# Shaping a minibinder for a bacterial hydrogenase maturation protease

The target is a bacterial hydrogenase maturation protease.

Target sequence: MKTLLLGMGNPILCDDAVGVRLASTIGEALQACDDVDVVAECSVGGLNLLDVIAGYDRLIVFDSIKTPGGVPATWYRFDSTSLRETMNLNNVHDINFATALELGRRMGIKLPAEADIHIFAVEVSDNLTFSTALSPALEEAFSEYAAEIQAEVEGLLGQPPREPYDASLAPPRNALAAEASGKRGSQPTT

Starting minibinder: GAERVRRQFARIIDGADPRARVALDWAFDNPEEFPDLRQLMEVFYELVEGLLTEERRRQIRAVMAQ

A model of the two together, with the target as the first chain:
């Protein structure tokens, strides 16, 4: 089974880079896995993105998100179906990703099944400042949320976590992402 | 209107990556997926811009500016 780790975001727009940063960090931690490839900074969009994704059995995307009332450094996990529901056409760029996948399938391109596409999105505080560093809120918490997300990624790959995941040490964030993905920011964090 | 824009875009992408035509047909065959023609054109452009030369991109943007 071939898996692609894909980072999305602009590395010079502060928190917009969090997906790139996660893909780099987690990809480095998993570099011994022969069936895992990393594209830490995806520089293409739209249908051109299909050339990056084609031929993989699993896709794991790291991205930023900004929701009304969202708490910076919290994170969500959802699949490509949830993206289409979220994209009730409020953001052209989100429509772009889901639409590109759909059109690729119509064109007969071999793409991961929707259930094998997983998106990890981190709530940001500043994605407008030109900076290669994350905002203080995201930087201070980075090692914690990166480790939590990495444990979820390792679970998806069927590998044991590098350290056993201990729910008593980490907030239970993934249930929110799985259940609330695609919803506007009124969903409670679990 | 929309038919004229479709013809203009079709002319511009003629001979380009064939995926650009798939996106064009999808967008204009499914206008209900978009709130208006402006959003349709923006989604189409973002789907295809990476498949196109800079000259073709500039021509599409000129049509969108009308």
């Amino acid at each position: 089974m071939k898996t692609l780790l894909l980072g999305m975001g602009n590395p010079i727009l502060c928190d917009d880079a969090v997906g790139v940063r996660l893909a780099s960090t987690i990809g480095e931690a998993l570099q011994a896995c022969d069936d895992v490839d990393v594209v830490a900074e995806c520089s293409v969009g739209g249908l051109n993105l299909l050339d990056v994704i084609a031929g993989y059995d699993r896709l794991i995307v790291f991205d930023s998100i900004k929701t009304p009332g969202g708490v910076p450094a919290t994170w969500y996990r959802f699949d490509s179906t949830s993206l289409r529901e979220t994209m009730n056409l409020n953001n052209v760029h989100d429509i772009n990703f889901a639409t590109a996948l759909e059109l690729g399938r119509r064109m007969g391109i071999k793409l991961p099944a929707e259930a094998d596409i997983h998106i990890f999105a981190v709530e940001v505080s500043d994605n407008l400042t030109f900076s290669t560093a994350l905002s203080p809120a995201l930087e201070e918490a980075f090692s914690e949320y990166a480790a939590e997300i990495q444990a979820e990624v390792e679970g998806l790959l069927g590998q044991p976590p590098r350290e056993p995941y201990d729910a008593s040490l980490a907030p239970p964030r993934n249930a929110l992402a799985a259940e609330a993905s695609g919803k506007r920011g009124s969903q409670p964090t679990t | 209107g929309a038919e004229r824009v479709r013809r203009q875009f079709a002319r511009i992408i003629d001979g380009a990556d064939p995926r650009a035509r798939v996106a064009l047909d999808w967008a204009f065959d499914n206008p209900e997926e978009f709130p208006d023609l402006r959003q349709l054109m923006e989604v189409f452009y973002e789907l295809v811009e990476g498949l196109l030369t800079e000259e073709r991109r500039r021509q599409i943007r000129a049509v969108m500016a009308q």

All structures and binding effects here were computed by a model, and none is an experimental result.

## Helices 2 and 3

The first variant combined V22->W, F34->Y and Q39->M. Binder V22 rested against target M107, while F34 and Q39 had no steady partner. Predicted binding was weaker. The model could not place this variant reliably, leaving the cause unclear.

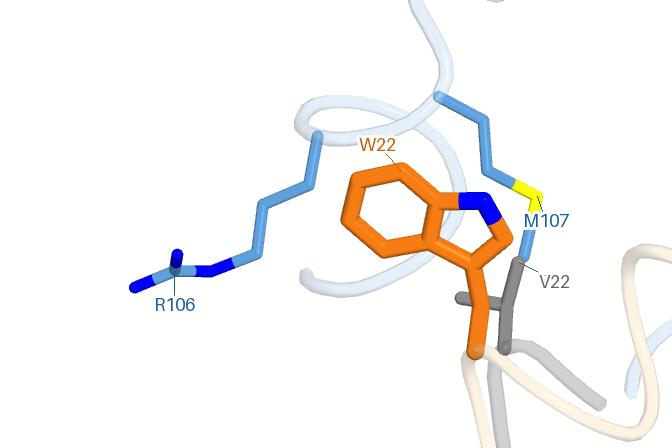
V22->W near target R106 and M107, with the old side chain gray, the new one orange and target residues blue. Here and below, any dashes link polar atoms that lie close in one sampled model; the description keeps to bonds found in a majority of the models.

V22->L alone changed the same contact with target M107. By the model, it was less likely to bind than the start. Leucine is only one carbon larger, yet no dependable pose emerged to explain the loss.

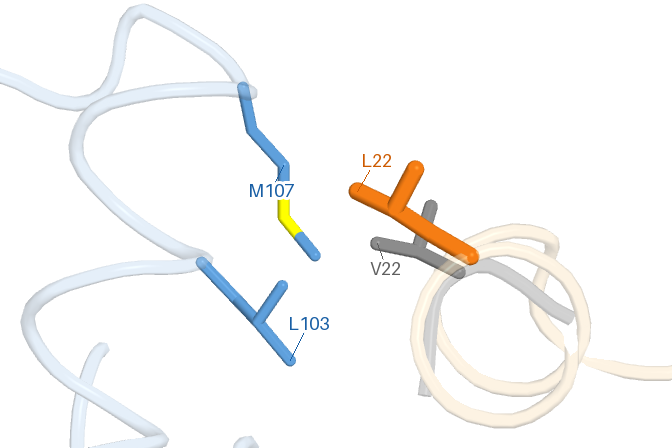
V22->L near target L103 and M107.

Next came A27->L, E46->N and L47->N. Binder A27 had no steady contact, and E46 skimmed target G45, G46, V92 and N96. Binder L47 lay against target N96, T99 and A100 and shared a backbone hydrogen bond with the target's own L47.

Predicted binding was stronger, making this the running best. N47 kept that bond and met target G46 and A100, N46 settled against target N96, and L27 grazed target T99. Binder A23 gained target L103, and W26 traded T99 for E102 and R106, though binder R19 and L51 each lost a contact. The smaller asparagines may have let the helices seat differently, but no mutation was tested alone.

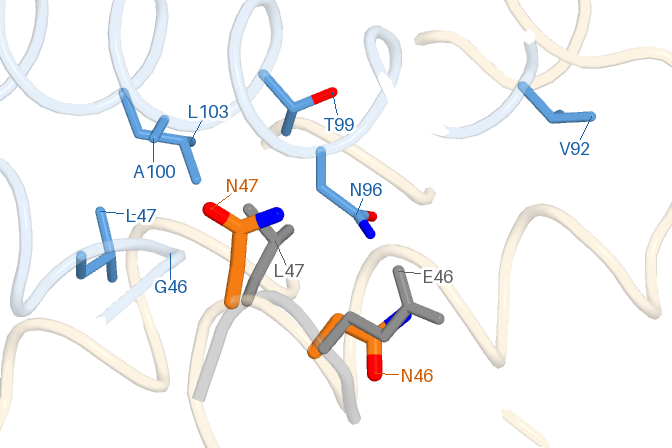
L47->N and E46->N near target G46, L47, N96 and A100.

V22->L returned with E33->G and F34->L. In the running best, V22 touched target M107, E33 brushed M87, and F34 leaned on I95. The model judged this variant less likely to bind. L22 kept M107, but G33 only grazed target N88 and L34 hardly reached I95, so a looser hold by the binder's loop may have contributed.

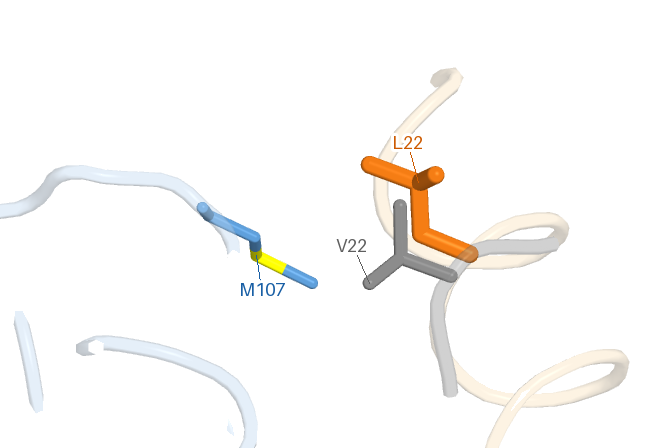
V22->L beside target M107.

Another variant carried E33->V, G50->H and L51->Y. Binder E33 and G50 lightly touched target M87 and N48, respectively, and L51 sat against target L47. Predicted binding was far weaker, with no reliable placement. Two bulky rings may have crowded the target around L47 and N48.

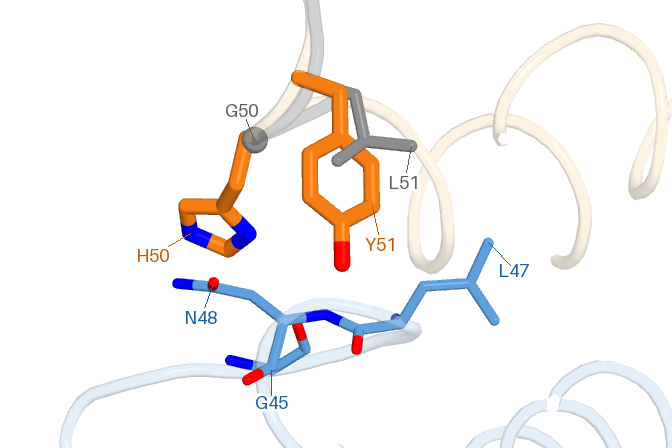
L51->Y and G50->H near target G45, L47 and N48.

## The loop and the helices around it

E33->Y alone replaced the glutamate that brushed target M87. This variant was much more likely to bind, by the model, and became the running best. Y33 lay against target L83 and M87, and binder W26 also reached L83. An aromatic ring probably suited these greasy side chains better than a charged group did.

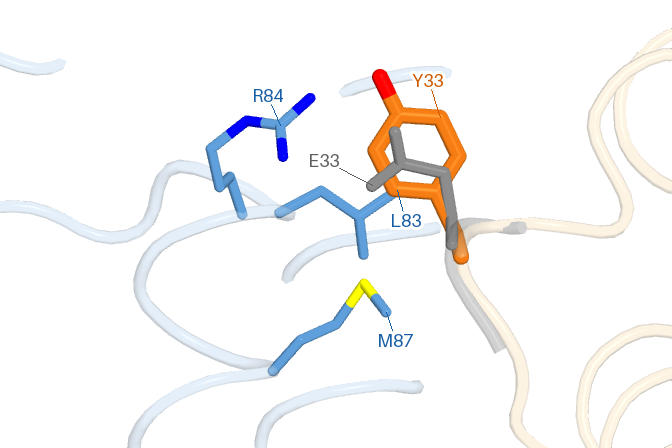
E33->Y beside target L83, R84 and M87.

A23->G removed the methyl group that touched target L103. Predicted binding became much weaker, and the model found no trustworthy pose. Glycine likely cost both a hydrophobic contact and some stability in helix 2.

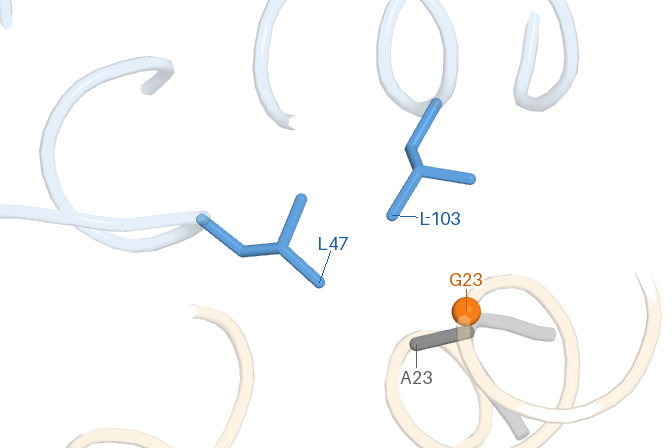
A23->G near target L47 and L103.

A23->F came with Y33->F and G50->D. Binder A23 touched target L103, Y33 covered L83 and M87, and the backbone of G50 hydrogen-bonded to N48. The model rated the combination far less likely to bind and could not settle its position. Larger side chains may not fit at 23 or 50, so this says little about the tyrosine's hydroxyl.

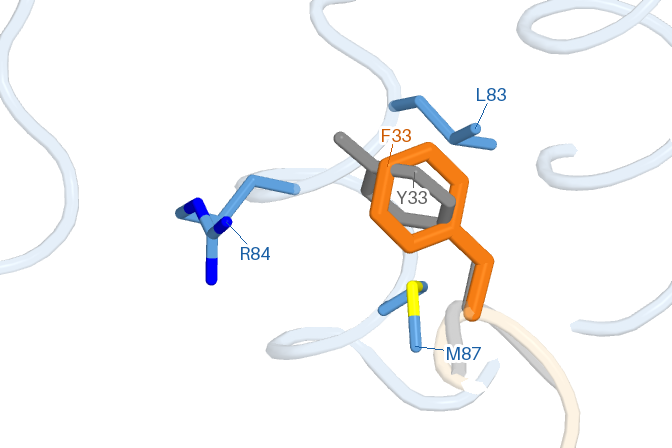
Y33->F near target L83, R84 and M87, with the variant laid onto the earlier design's pose.

Y33->R was paired with two reversions, N46->E and N47->L. Y33 covered target L83 and M87, N46 met N96, and N47 touched G46 and A100 while bonding to the target backbone. Predicted binding was far weaker. E46 hydrogen-bonded to target N96, and binder L47 kept the backbone bond and added contacts, but R33 had no steady partner. Binder A23, W26 and V43 lost target L103, L83 and T99, respectively. These hydrophobic losses probably outweighed the gains.

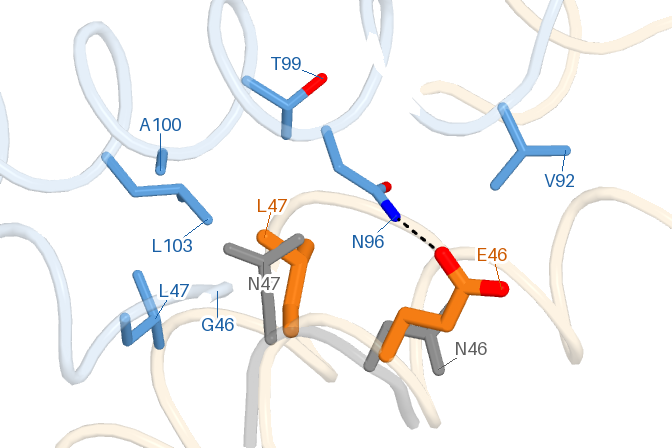
N47->L and N46->E near target G46, L47, N96, T99 and A100.

The following variant brought A2->L, V22->F and F34->Y. Binder A2 had no steady contact, V22 touched target M107, and F34 rested on I95. By the model it was more likely to bind, and it took over as the running best.

F22 spread across target L103, R106 and M107. Y34 kept I95 and added a hydrogen bond to target T99, binder N47 gained one to the backbone of target A100, and L2 still had no partner. Either ring could have helped, though neither was isolated. F34->Y had also been in the first variant, with different companions and weaker predicted binding.

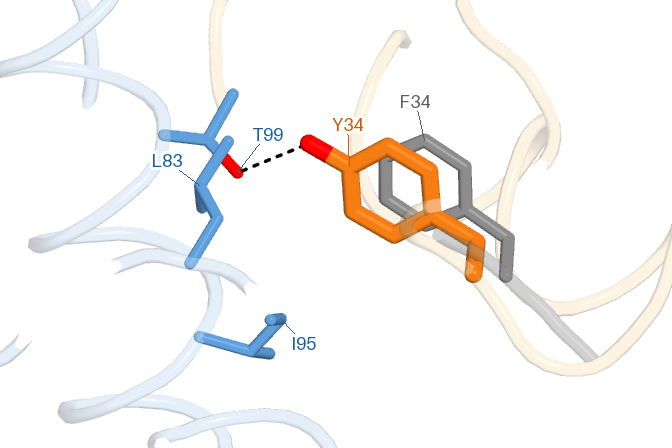
F34->Y beside target L83, I95 and T99.

## Charged and aromatic contacts

R19->Q, L27->W and Q39->N were tried together. Binder R19 formed a salt bridge with target D51 and lay against M107, L27 grazed T99, and Q39 had no steady contact. Predicted binding was much weaker, and no pose was convincing. Neutral glutamine cannot form the salt bridge, though the bulky tryptophan may also have mattered.

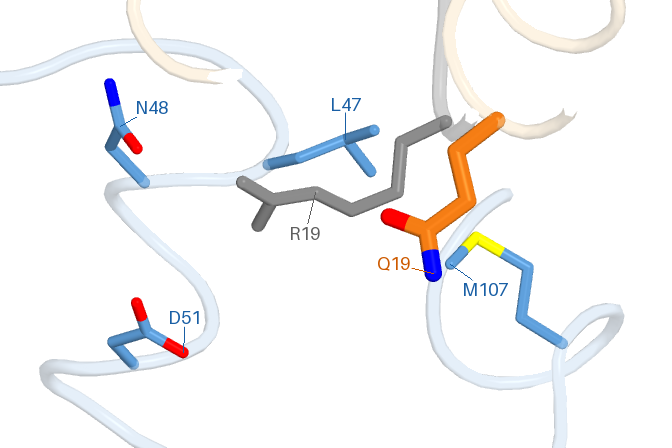
R19->Q near target L47, N48, D51 and M107.

Then came R19->K, Y33->R and N46->D, at positions touching target D51 and M107, L83, and N96, respectively. This variant was far less likely to bind, according to the model, which could not place it reliably. Lysine preserved the charge at 19, so the trouble may have been its shorter reach or the new charges elsewhere.

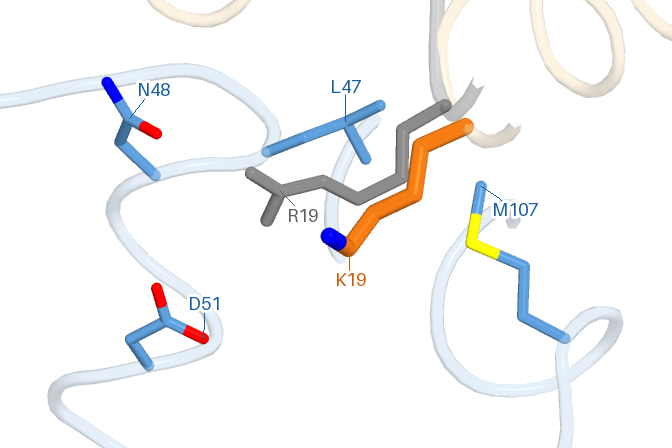
R19->K near target L47, N48, D51 and M107.

L27->E changed only a residue that skimmed target T99. Predicted binding turned out far weaker. E27 grazed target T99 and L103, and binder N47 gained a hydrogen bond to T99. However, F22 lost target L103, and both W26 and Y33 lost L83. A charge beside this hydrophobic patch probably unsettled the rings around it, showing how a lightly touching residue can matter.

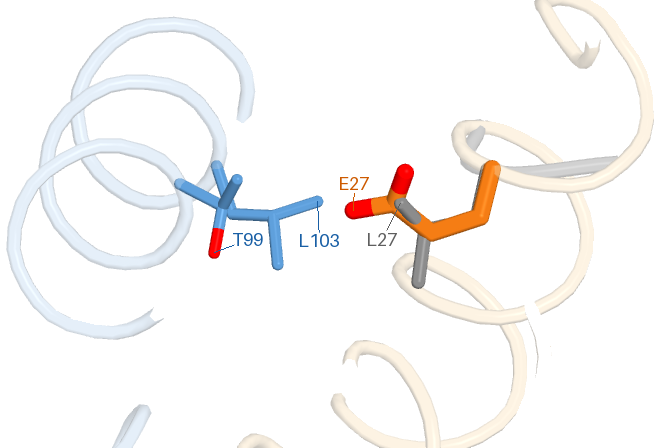
L27->E beside target T99 and L103.

One variant combined R19->N, Y33->D and Y34->R. R19 held target D51 and M107, Y33 touched L83, and Y34 engaged I95 and T99. The model found it much less likely to bind and gave no dependable pose. Removing a salt bridge while putting charges against hydrophobic residues offered several plausible causes.

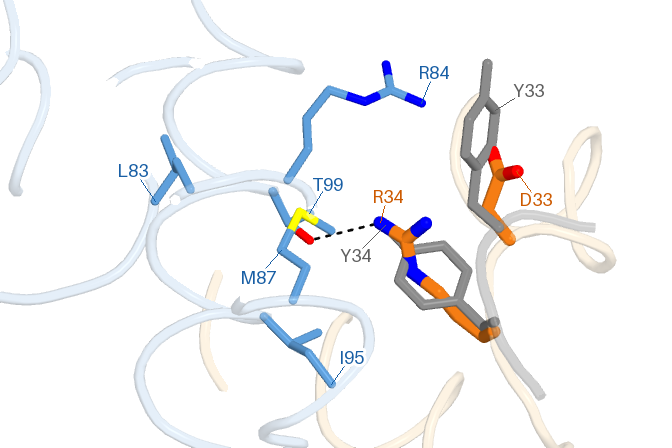
Y34->R and Y33->D near target L83, M87, I95 and T99.

W26->D arrived with V43->Y and N46->D. Binder W26 spanned target L83, E102, L103 and R106, while V43 met T99 and N46 met N96. Predicted binding was far weaker, and the placement uncertain. Aspartate could hardly cover the tryptophan's surface and might repel target E102, although the other mutations may have contributed.

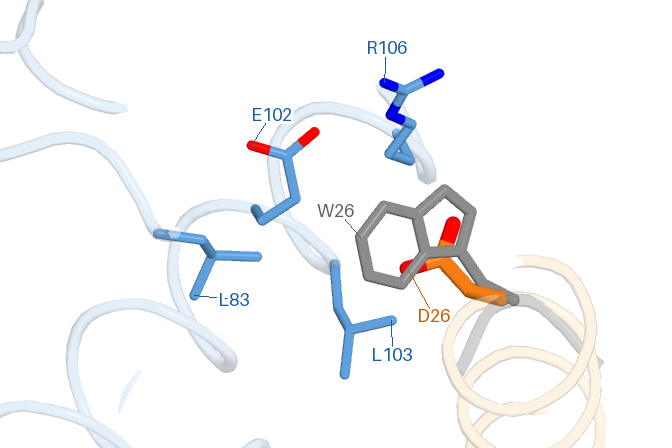
W26->D near target L83, E102, L103 and R106, with the variant laid onto the earlier design's pose.

## Where the loop and helix 3 meet the target

Y33->L, Y34->M and N46->Y replaced residues touching target L83, I95 and T99, and N96, respectively. By the model, binding became much less likely. L33 had no steady contact, M34 kept I95 without the hydrogen bond to T99, and Y46 met target G46 and N96. Binder W26 lost target L83, and N47 lost its bond to A100. Greasiness alone may not be enough in the loop, though Y46 confounds the comparison.

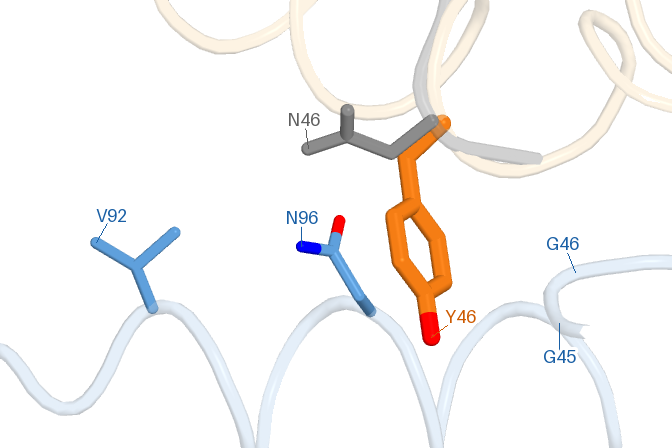
N46->Y near target G45, G46, V92 and N96.

Y33->R, N46->E and N47->L were then repeated on the newer running best. Here Y33 touched target L83, N46 met N96, and N47 contacted G46, T99 and A100 while hydrogen-bonding to the backbones of target L47, N96 and A100.

Predicted binding was again far weaker. R33 formed a salt bridge with target E102, and E46 hydrogen-bonded to N96. Binder L47 made hydrophobic contacts but kept only the backbone-to-backbone bond. Binder A23 lost target L103, W26 lost L83, and Y34 lost its bond to T99. The new polar pairings apparently could not compensate.

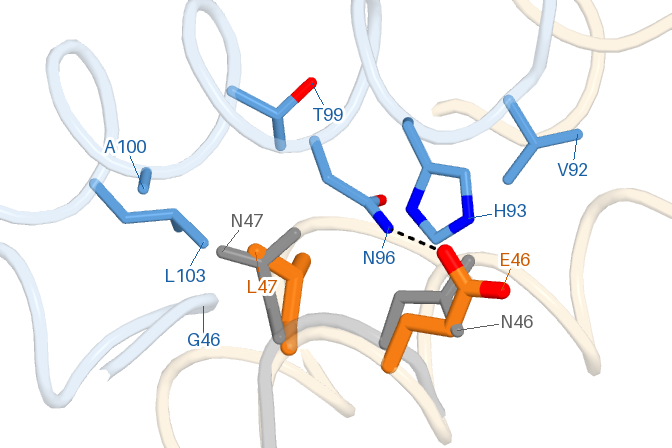
N47->L and N46->E near target G46, N96, T99 and A100.

## What this target wants

The best design overall carried A2->L, V22->F, A27->L, E33->Y, F34->Y, E46->N and L47->N. Its predicted binding was far stronger than the start's, and its interface was modelled with confidence.

Final minibinder: GLERVRRQFARIIDGADPRARFALDWLFDNPEYYPDLRQLMEVFYNNVEGLLTEERRRQIRAVMAQ

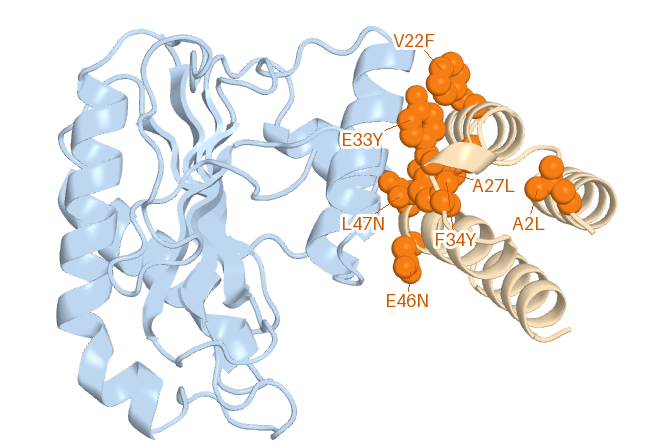
The whole final complex, with the target pale blue, the binder pale orange and side chains that differ from the start as orange spheres.

The predictions favor aromatic cover for the target's L83, I95, L103 and M107, supplied by binder F22, W26, Y33 and Y34, with small A23 and nonpolar L27 alongside. Single mutations support Y33, A23 and L27, while the case for the others rests on combinations and contacts.

Around that core, they favor binder R19 opposite target D51 and the Y34 hydroxyl at target T99. Helix 3 did best with compact V43 and N46, an N47 that bonds to the target backbone, and G50 and L51 against target N48 and L47.

They disfavor leucine at binder position 22, glycine at 23 and glutamate at 27. Less certainly, they argue against charges at 26, 33 and 34, bulk at 23 and 50, and new polar bonds that come at the expense of the hydrophobic core.